# Shaping a minibinder for a nuclear transport factor 2 family protein

The target was a nuclear transport factor 2 family protein from Alphaproteobacteria.

Target sequence: MSNAIDIVSEFVSAMNADTKGITEAYRRWFTPSTIWDNVGFAKTEGLDQALALIDQLGAGMGMASMKFELLAIAAVGDKVLTERIDYMYDASGNTIASIPLMGIFELDADGKIKRWSDYFDTAGFQAGMAGAAS

Starting binder: ETDREKRRRERRGLTPEQRRARRRVAAFAQIFLSGFGLSDAEREAVQAEFARRFEAFRREHPDADDPDVPDDDPFSDFLFDNNPAAVEWYRRHH

All structures and binding outcomes here are computed predictions, not experimental findings.

## 1. D40->E + F54->L + W89->F

With D40->E + F54->L + W89->F engineered into the binder, the target was predicted to find it a looser partner. In the starting design, the first baseline, helix 3 placed D40 near the target's like-charged D37 and F54 against its D55 and Q56, while W89 in helix 5 touched target A130. Glutamate kept the negative charge, and the other mutations shrank packing side chains. Either may have mattered, but the variant could not be placed reliably on the target.

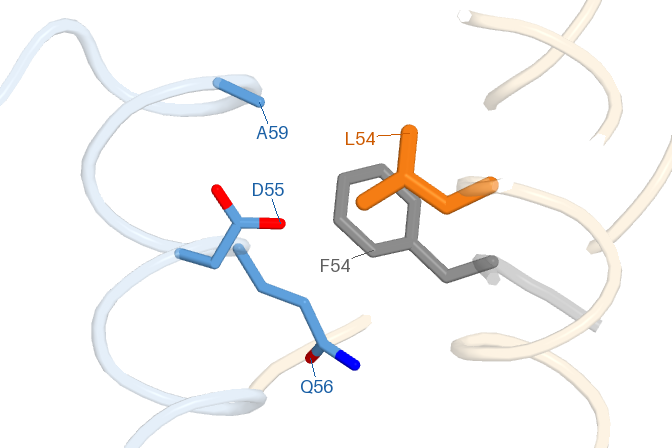
F54->L beside target D55, Q56 and A59, with the old side chain gray, the new one orange and target residues blue. The close-ups each come from a single predicted structure, whose polar contacts are dashed; a bond that most other predictions lack is treated as absent in the text.

## 2. V25->A + A26->L + F75->M

For V25->A + A26->L + F75->M, the predicted call was much better. In helix 2, A25 only grazed target A133, which valine had packed against, and position 26 had no stable contact before or after. In helix 4, methionine covered target A59 and G60 as phenylalanine had. Other contacts shifted: binder F32 traded target F125 for A42, and binder Q47 gained a hydrogen bond to the target's F41 backbone. The binder may have settled differently, though the contacts did not explain so large a gain. This variant became the baseline.

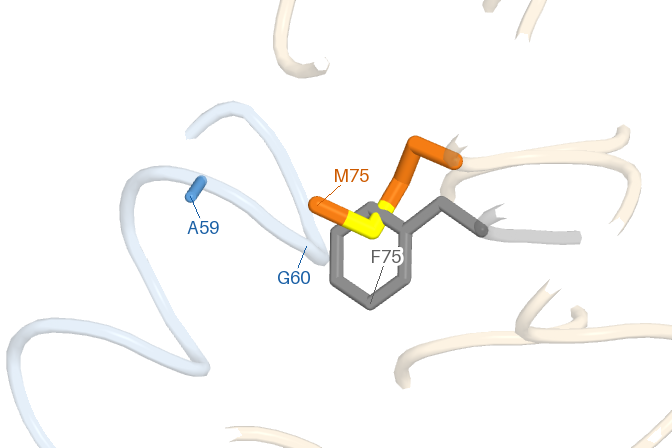
F75->M beside target A59 and G60.

## 3. F28->Y + F50->W + M75->L

When F28->Y + F50->W + M75->L was introduced, predicted binding weakened sharply. Binder F28, in helix 2, had nestled among target M61, F125, Q126 and M129, while F50 touched target Q56 and M75 covered A59 and G60. A hydroxyl is costly to bury in such a greasy patch, and tryptophan needs extra room. Without a dependable pose, these remained guesses.

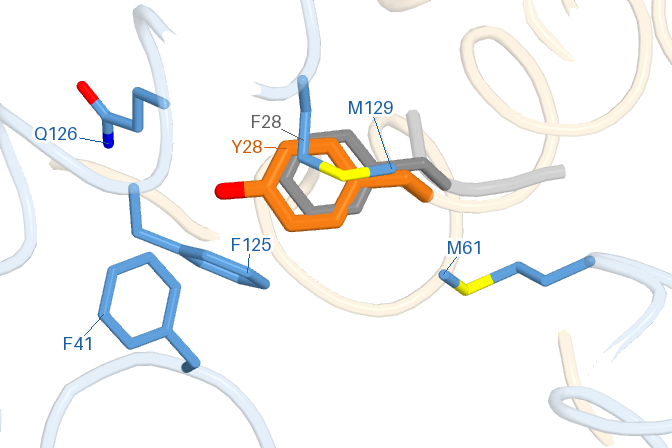
F28->Y with target F41, M61, F125, Q126 and M129.

## 4. A21->G + R23->Y

A21->G + R23->Y in the binder was expected to lower affinity greatly. Both sat in helix 2, where A21 rested on target A133 and R23 merely brushed target G60. Glycine removes the contacting methyl group and tends to loosen helices, while tyrosine replaces a flexible charged chain with a ring. No trustworthy complex emerged to distinguish these effects.

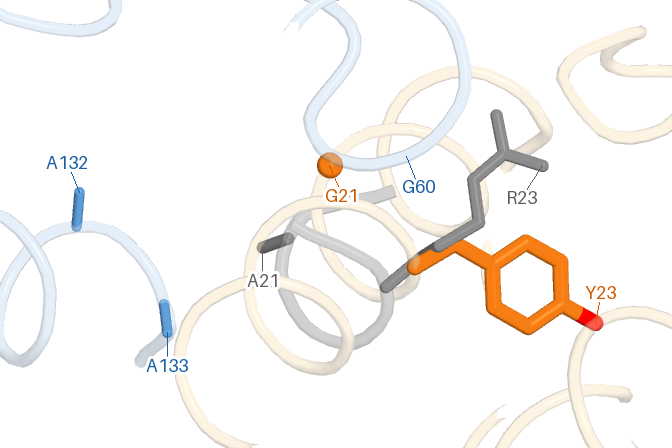
A21->G + R23->Y laid onto the baseline pose, near target G60, A132 and A133.

## 5. R24->I + F54->H

The binder with R24->I + F54->H was predicted to fall far short of the baseline. R24 had stretched from helix 2 across target M61, I96 and M129, showing how arginine's long stem can serve as packing surface. F54 had covered target D55, Q56 and G60. Shorter isoleucine and more polar histidine plausibly covered these surfaces less well, but the binding mode was uncertain.

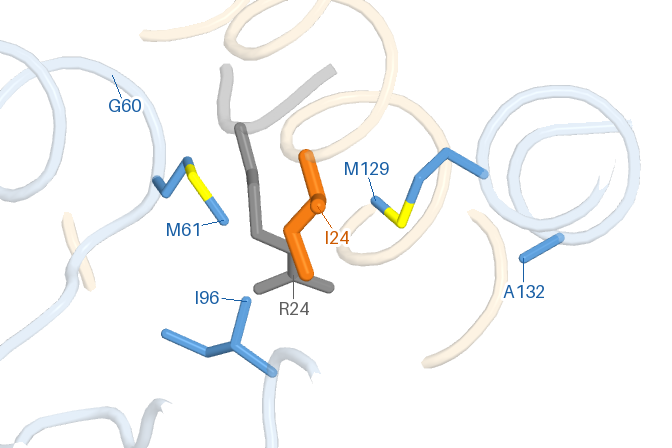
R24->I with target G60, M61, I96, M129 and A132.

## 6. F28->M + F32->S + M75->L

Once F28->M + F32->S + M75->L was built in, the target was predicted to hold the binder more loosely. M28 kept phenylalanine's partners and added target F41. S32, a helical turn away, still touched F41 and formed a hydrogen bond to target Q126, but gave up A42, L57 and M61. L75 kept target A59 and lost G60. The new polar contact apparently did not repay the lost hydrophobic packing.

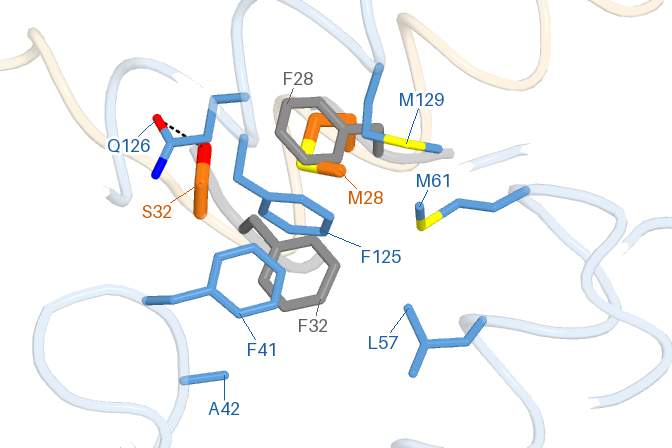
F28->M + F32->S with target F41, A42, L57, M61, F125, Q126 and M129.

## 7. L33->T + W89->T + H93->F

For L33->T + W89->T + H93->F, the computed call was much worse. Binder L33 had leaned on target Q126, and W89 and H93 in helix 5 on target A130. Threonine is small and less suited to helices, so it may have cost both coverage and stability. The pose was too uncertain to assess F93.

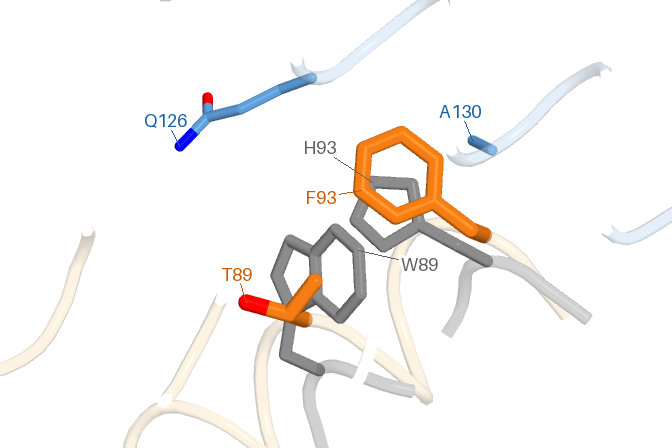
H93->F + W89->T near target Q126 and A130.

## 8. A21->L + D65->F

Introducing A21->L + D65->F weakened predicted binding greatly. Binder A21 had touched target A133, and D65, in a loop, had touched target A59. Leucine may have crowded a close approach, and phenylalanine may have disturbed the loop, but no reliable placement was found. Added hydrophobic bulk was evidently no guarantee of a better prediction.

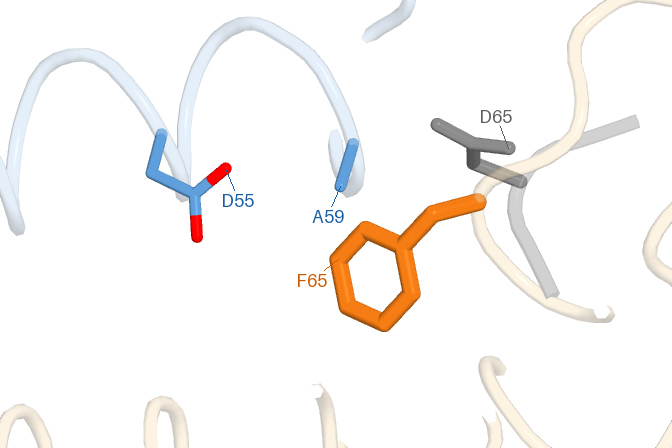
D65->F near target D55 and A59.

## 9. E44->I + F54->W

E44->I + F54->W in the binder was expected to raise affinity. E44, in helix 3, had formed a salt bridge with target K43 but also lay near the like-charged E45. Isoleucine removed that repulsion and packed against K43, which now paired with binder D40. W54 kept target D55 and Q56, exchanged G60 for A59, and hydrogen-bonded to D55, something phenylalanine's ring cannot do. Either mutation could have helped, and both entered the baseline.

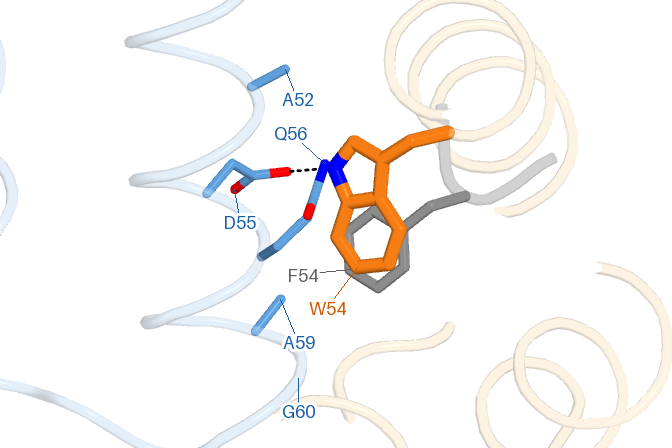
F54->W with target A52, D55, Q56, A59 and G60.

## 10. I44->D + M75->F

The binder with I44->D + M75->F was predicted to underperform the baseline badly. D44 formed a salt bridge with target K43, but binder D40 lost its own bridge to that lysine, and binder R43 lost one to target D37. F75 reached target G60 as well as A59, which methionine was already touching. The new charge pair thus seemed to come at the expense of existing ones.

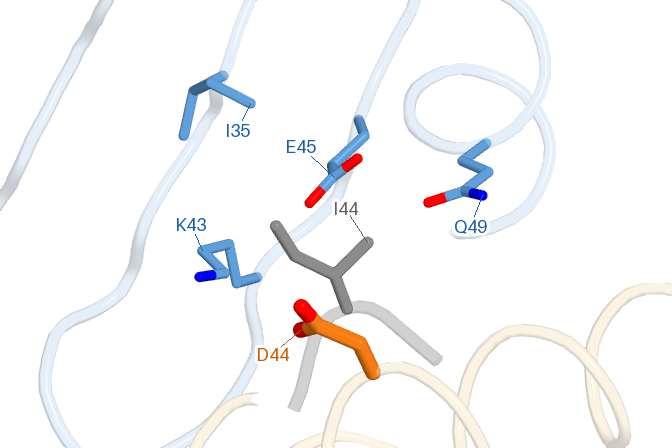
I44->D with target I35, K43, E45 and Q49.

## 11. Q30->S + A48->R

With Q30->S + A48->R engineered into the binder, the target was predicted to find it a tighter partner. Position 30, in helix 2, made no lasting target contact either way. In helix 3, A48 had scarcely reached target Q49, whereas arginine packed against it and formed a salt bridge with target E45. That charge match was the likelier source of the gain, although it was not tested alone. Both mutations were carried forward.

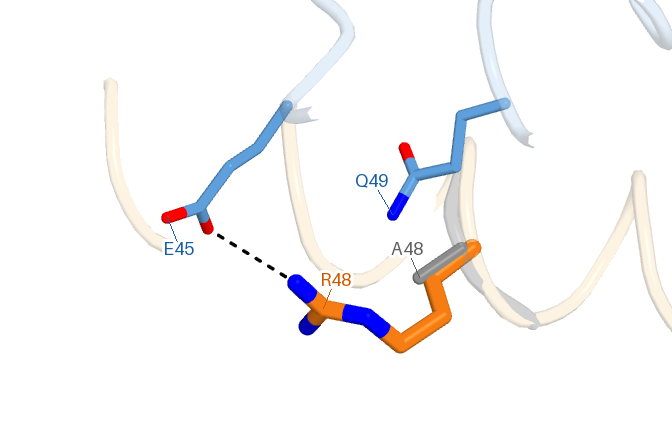
A48->R with target E45 and Q49.

## 12. R24->Q + A27->S

For R24->Q + A27->S, the predicted call was worse. Q24 retained arginine's packing on target M61 and its hydrogen bond to that residue's backbone, but no longer reached I96 or M129. S27 kept alanine's contacts with target G60 and M61 and added a hydrogen bond to the G60 backbone. As with isoleucine earlier, the result suggested that length mattered at position 24.

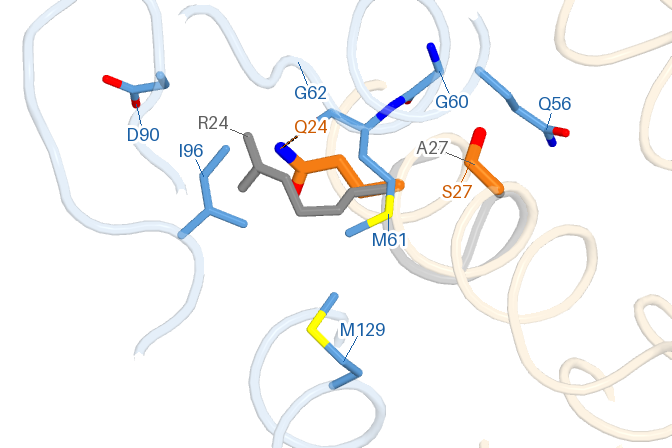
R24->Q + A27->S with target Q56, G60, M61, G62, D90, I96 and M129.

## 13. I31->V + I44->E + Q47->Y

When I31->V + I44->E + Q47->Y was introduced, modelled binding weakened markedly. In helix 2, the shorter V31 held target L53 and Q56 but lost L57 and M61. E44 gave up packing on target K43 and E45 and restored the repulsion with E45. Y47 left target A42 for T44, Q49 and L53, with a hydrogen bond to the L53 backbone. These new contacts apparently could not offset thinner central packing and mismatched charge.

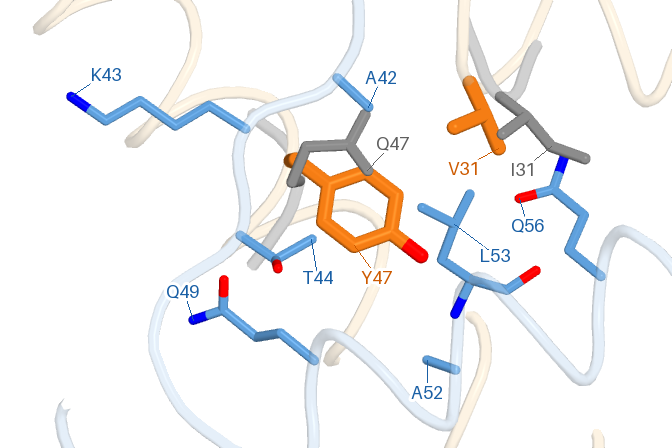
Q47->Y + I31->V with target A42, K43, T44, Q49, A52, L53 and Q56.

## 14. I31->L + R48->M + W89->Y

I31->L + R48->M + W89->Y in the binder was expected to lower affinity substantially. L31 kept all of isoleucine's partners. M48 lost the salt bridge to target E45 and most contact with Q49, while Y89 stayed on target A130 without tryptophan's hydrogen bond to Q126. Binder L33 and F36 also came away from target F41. The lost polar links were plausible causes, though leucine's different shape may have contributed.

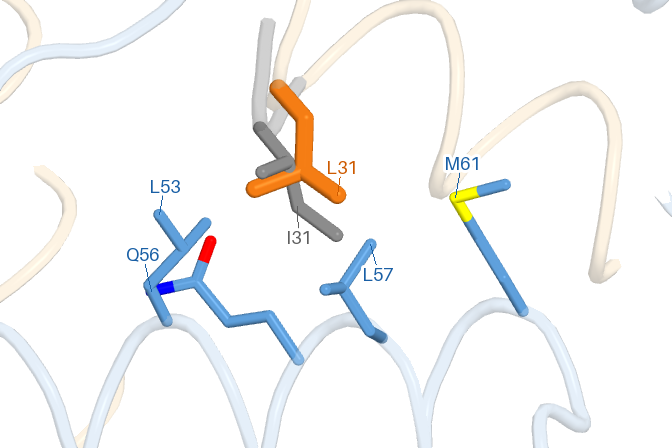
I31->L with target L53, Q56, L57 and M61.

## 15. I44->E + R48->A + W54->L

The binder with I44->E + R48->A + W54->L was predicted to trail the baseline by a wide margin, and it had no credible pose. All these mutations fell in helix 3. They put an acid back near target E45, removed the arginine that paired with it, and took away the ring that hydrogen-bonded to target D55. The outcome fitted the earlier gains along this helix without separating them.

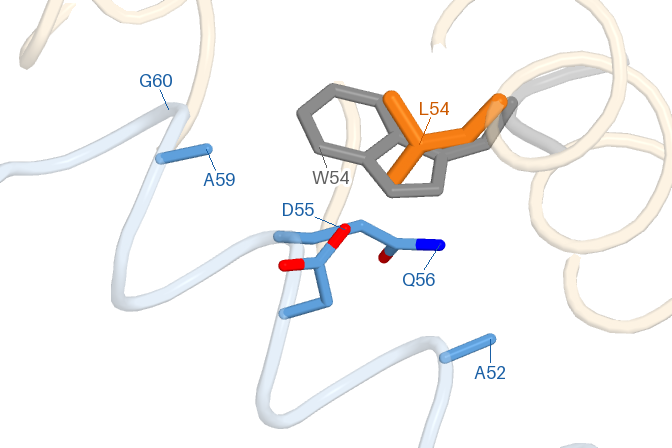
W54->L laid onto the baseline pose, with target A52, D55, Q56, A59 and G60.

## 16. F28->P + F32->Y + I44->E

With F28->P + F32->Y + I44->E built in, the target was predicted to find the binder a far looser partner. Proline removed the ring lying on target M61, F125, Q126 and M129 and probably distorted helix 2. Tyrosine brought a hydroxyl to the nonpolar site formed by target F41, A42, L57 and M61, and E44 again risked repulsion from target E45. The complex was too uncertain to apportion blame.

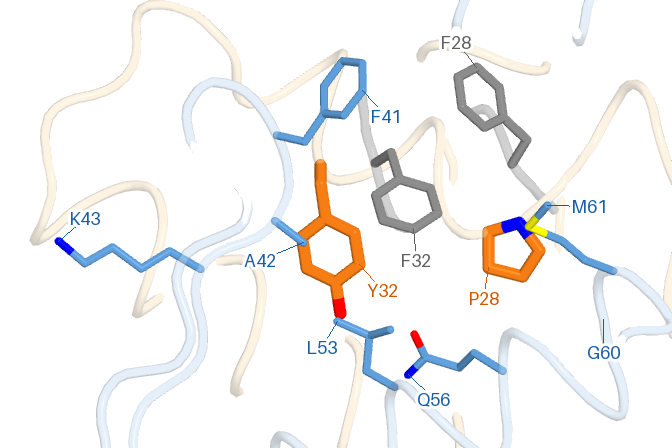
F32->Y + F28->P laid onto the baseline pose, with target F41, A42, K43, L53, Q56, G60 and M61.

## 17. F28->L + I44->N

For F28->L + I44->N, the computed call was much worse. L28 kept target M61 and M129 but fell short of F125 and Q126, and N44 only skimmed target K43 and E45. Binder L33 and F36 lost target F41 as well. With no charge added, reduced packing was the simplest explanation.

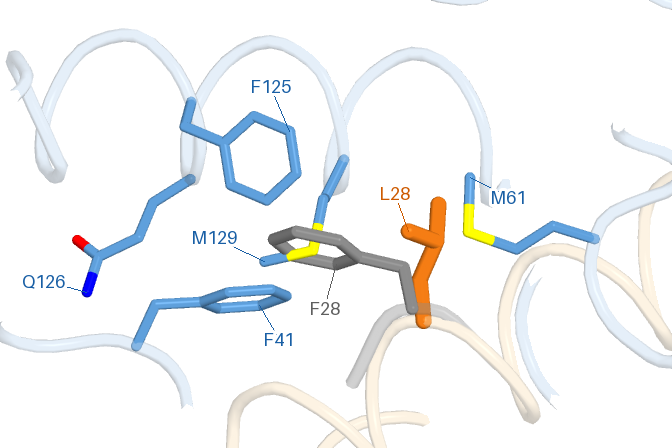
F28->L with target F41, M61, F125, Q126 and M129.

## The best design and what the target favored

Variant 11 was the best overall, predicted to bind far better than the start through a confidently modelled interface. It carried V25->A + A26->L + Q30->S + E44->I + A48->R + F54->W + F75->M.

Final binder: ETDREKRRRERRGLTPEQRRARRRALAFASIFLSGFGLSDAERIAVQREFARRWEAFRREHPDADDPDVPDDDPMSDFLFDNNPAAVEWYRRHH

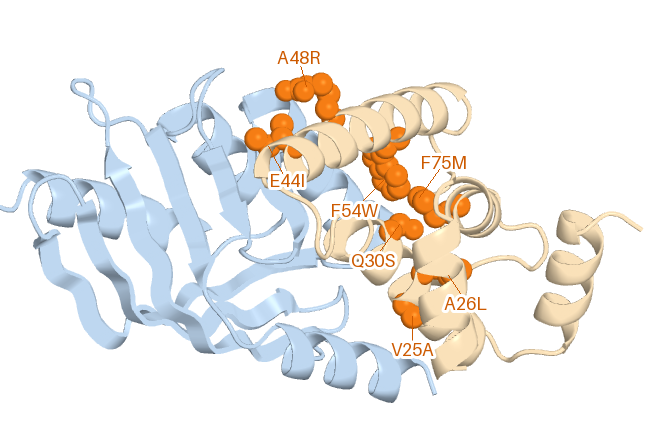
The final complex, with the target pale blue, the binder pale orange and side chains that differ from the start as orange spheres.

Because mutations always came in groups, each preference was an inference. At the center, the predictions favored large hydrophobic side chains on binder helix 2: F28, I31 and F32 against target F41, L53, L57, M61 and F125, with the long R24 reaching target I96 and M129.

Along helix 3, they favored nonpolar I44 over target K43 and E45, positive R48 paired with E45, and W54 offering both a broad ring and a hydrogen bond to D55. Binder D40, R43 and R58 supplied salt bridges to target K43, D37 and D55, respectively. At the edges, the best design had small A21 against target A133, M75 against A59, and W89 against Q126 and A130.

The predictions argued against shrinking the central side chains or making them polar, putting glycine or proline in helix 2, placing an acid at binder position 44, and trading established packing for an extra hydrogen bond.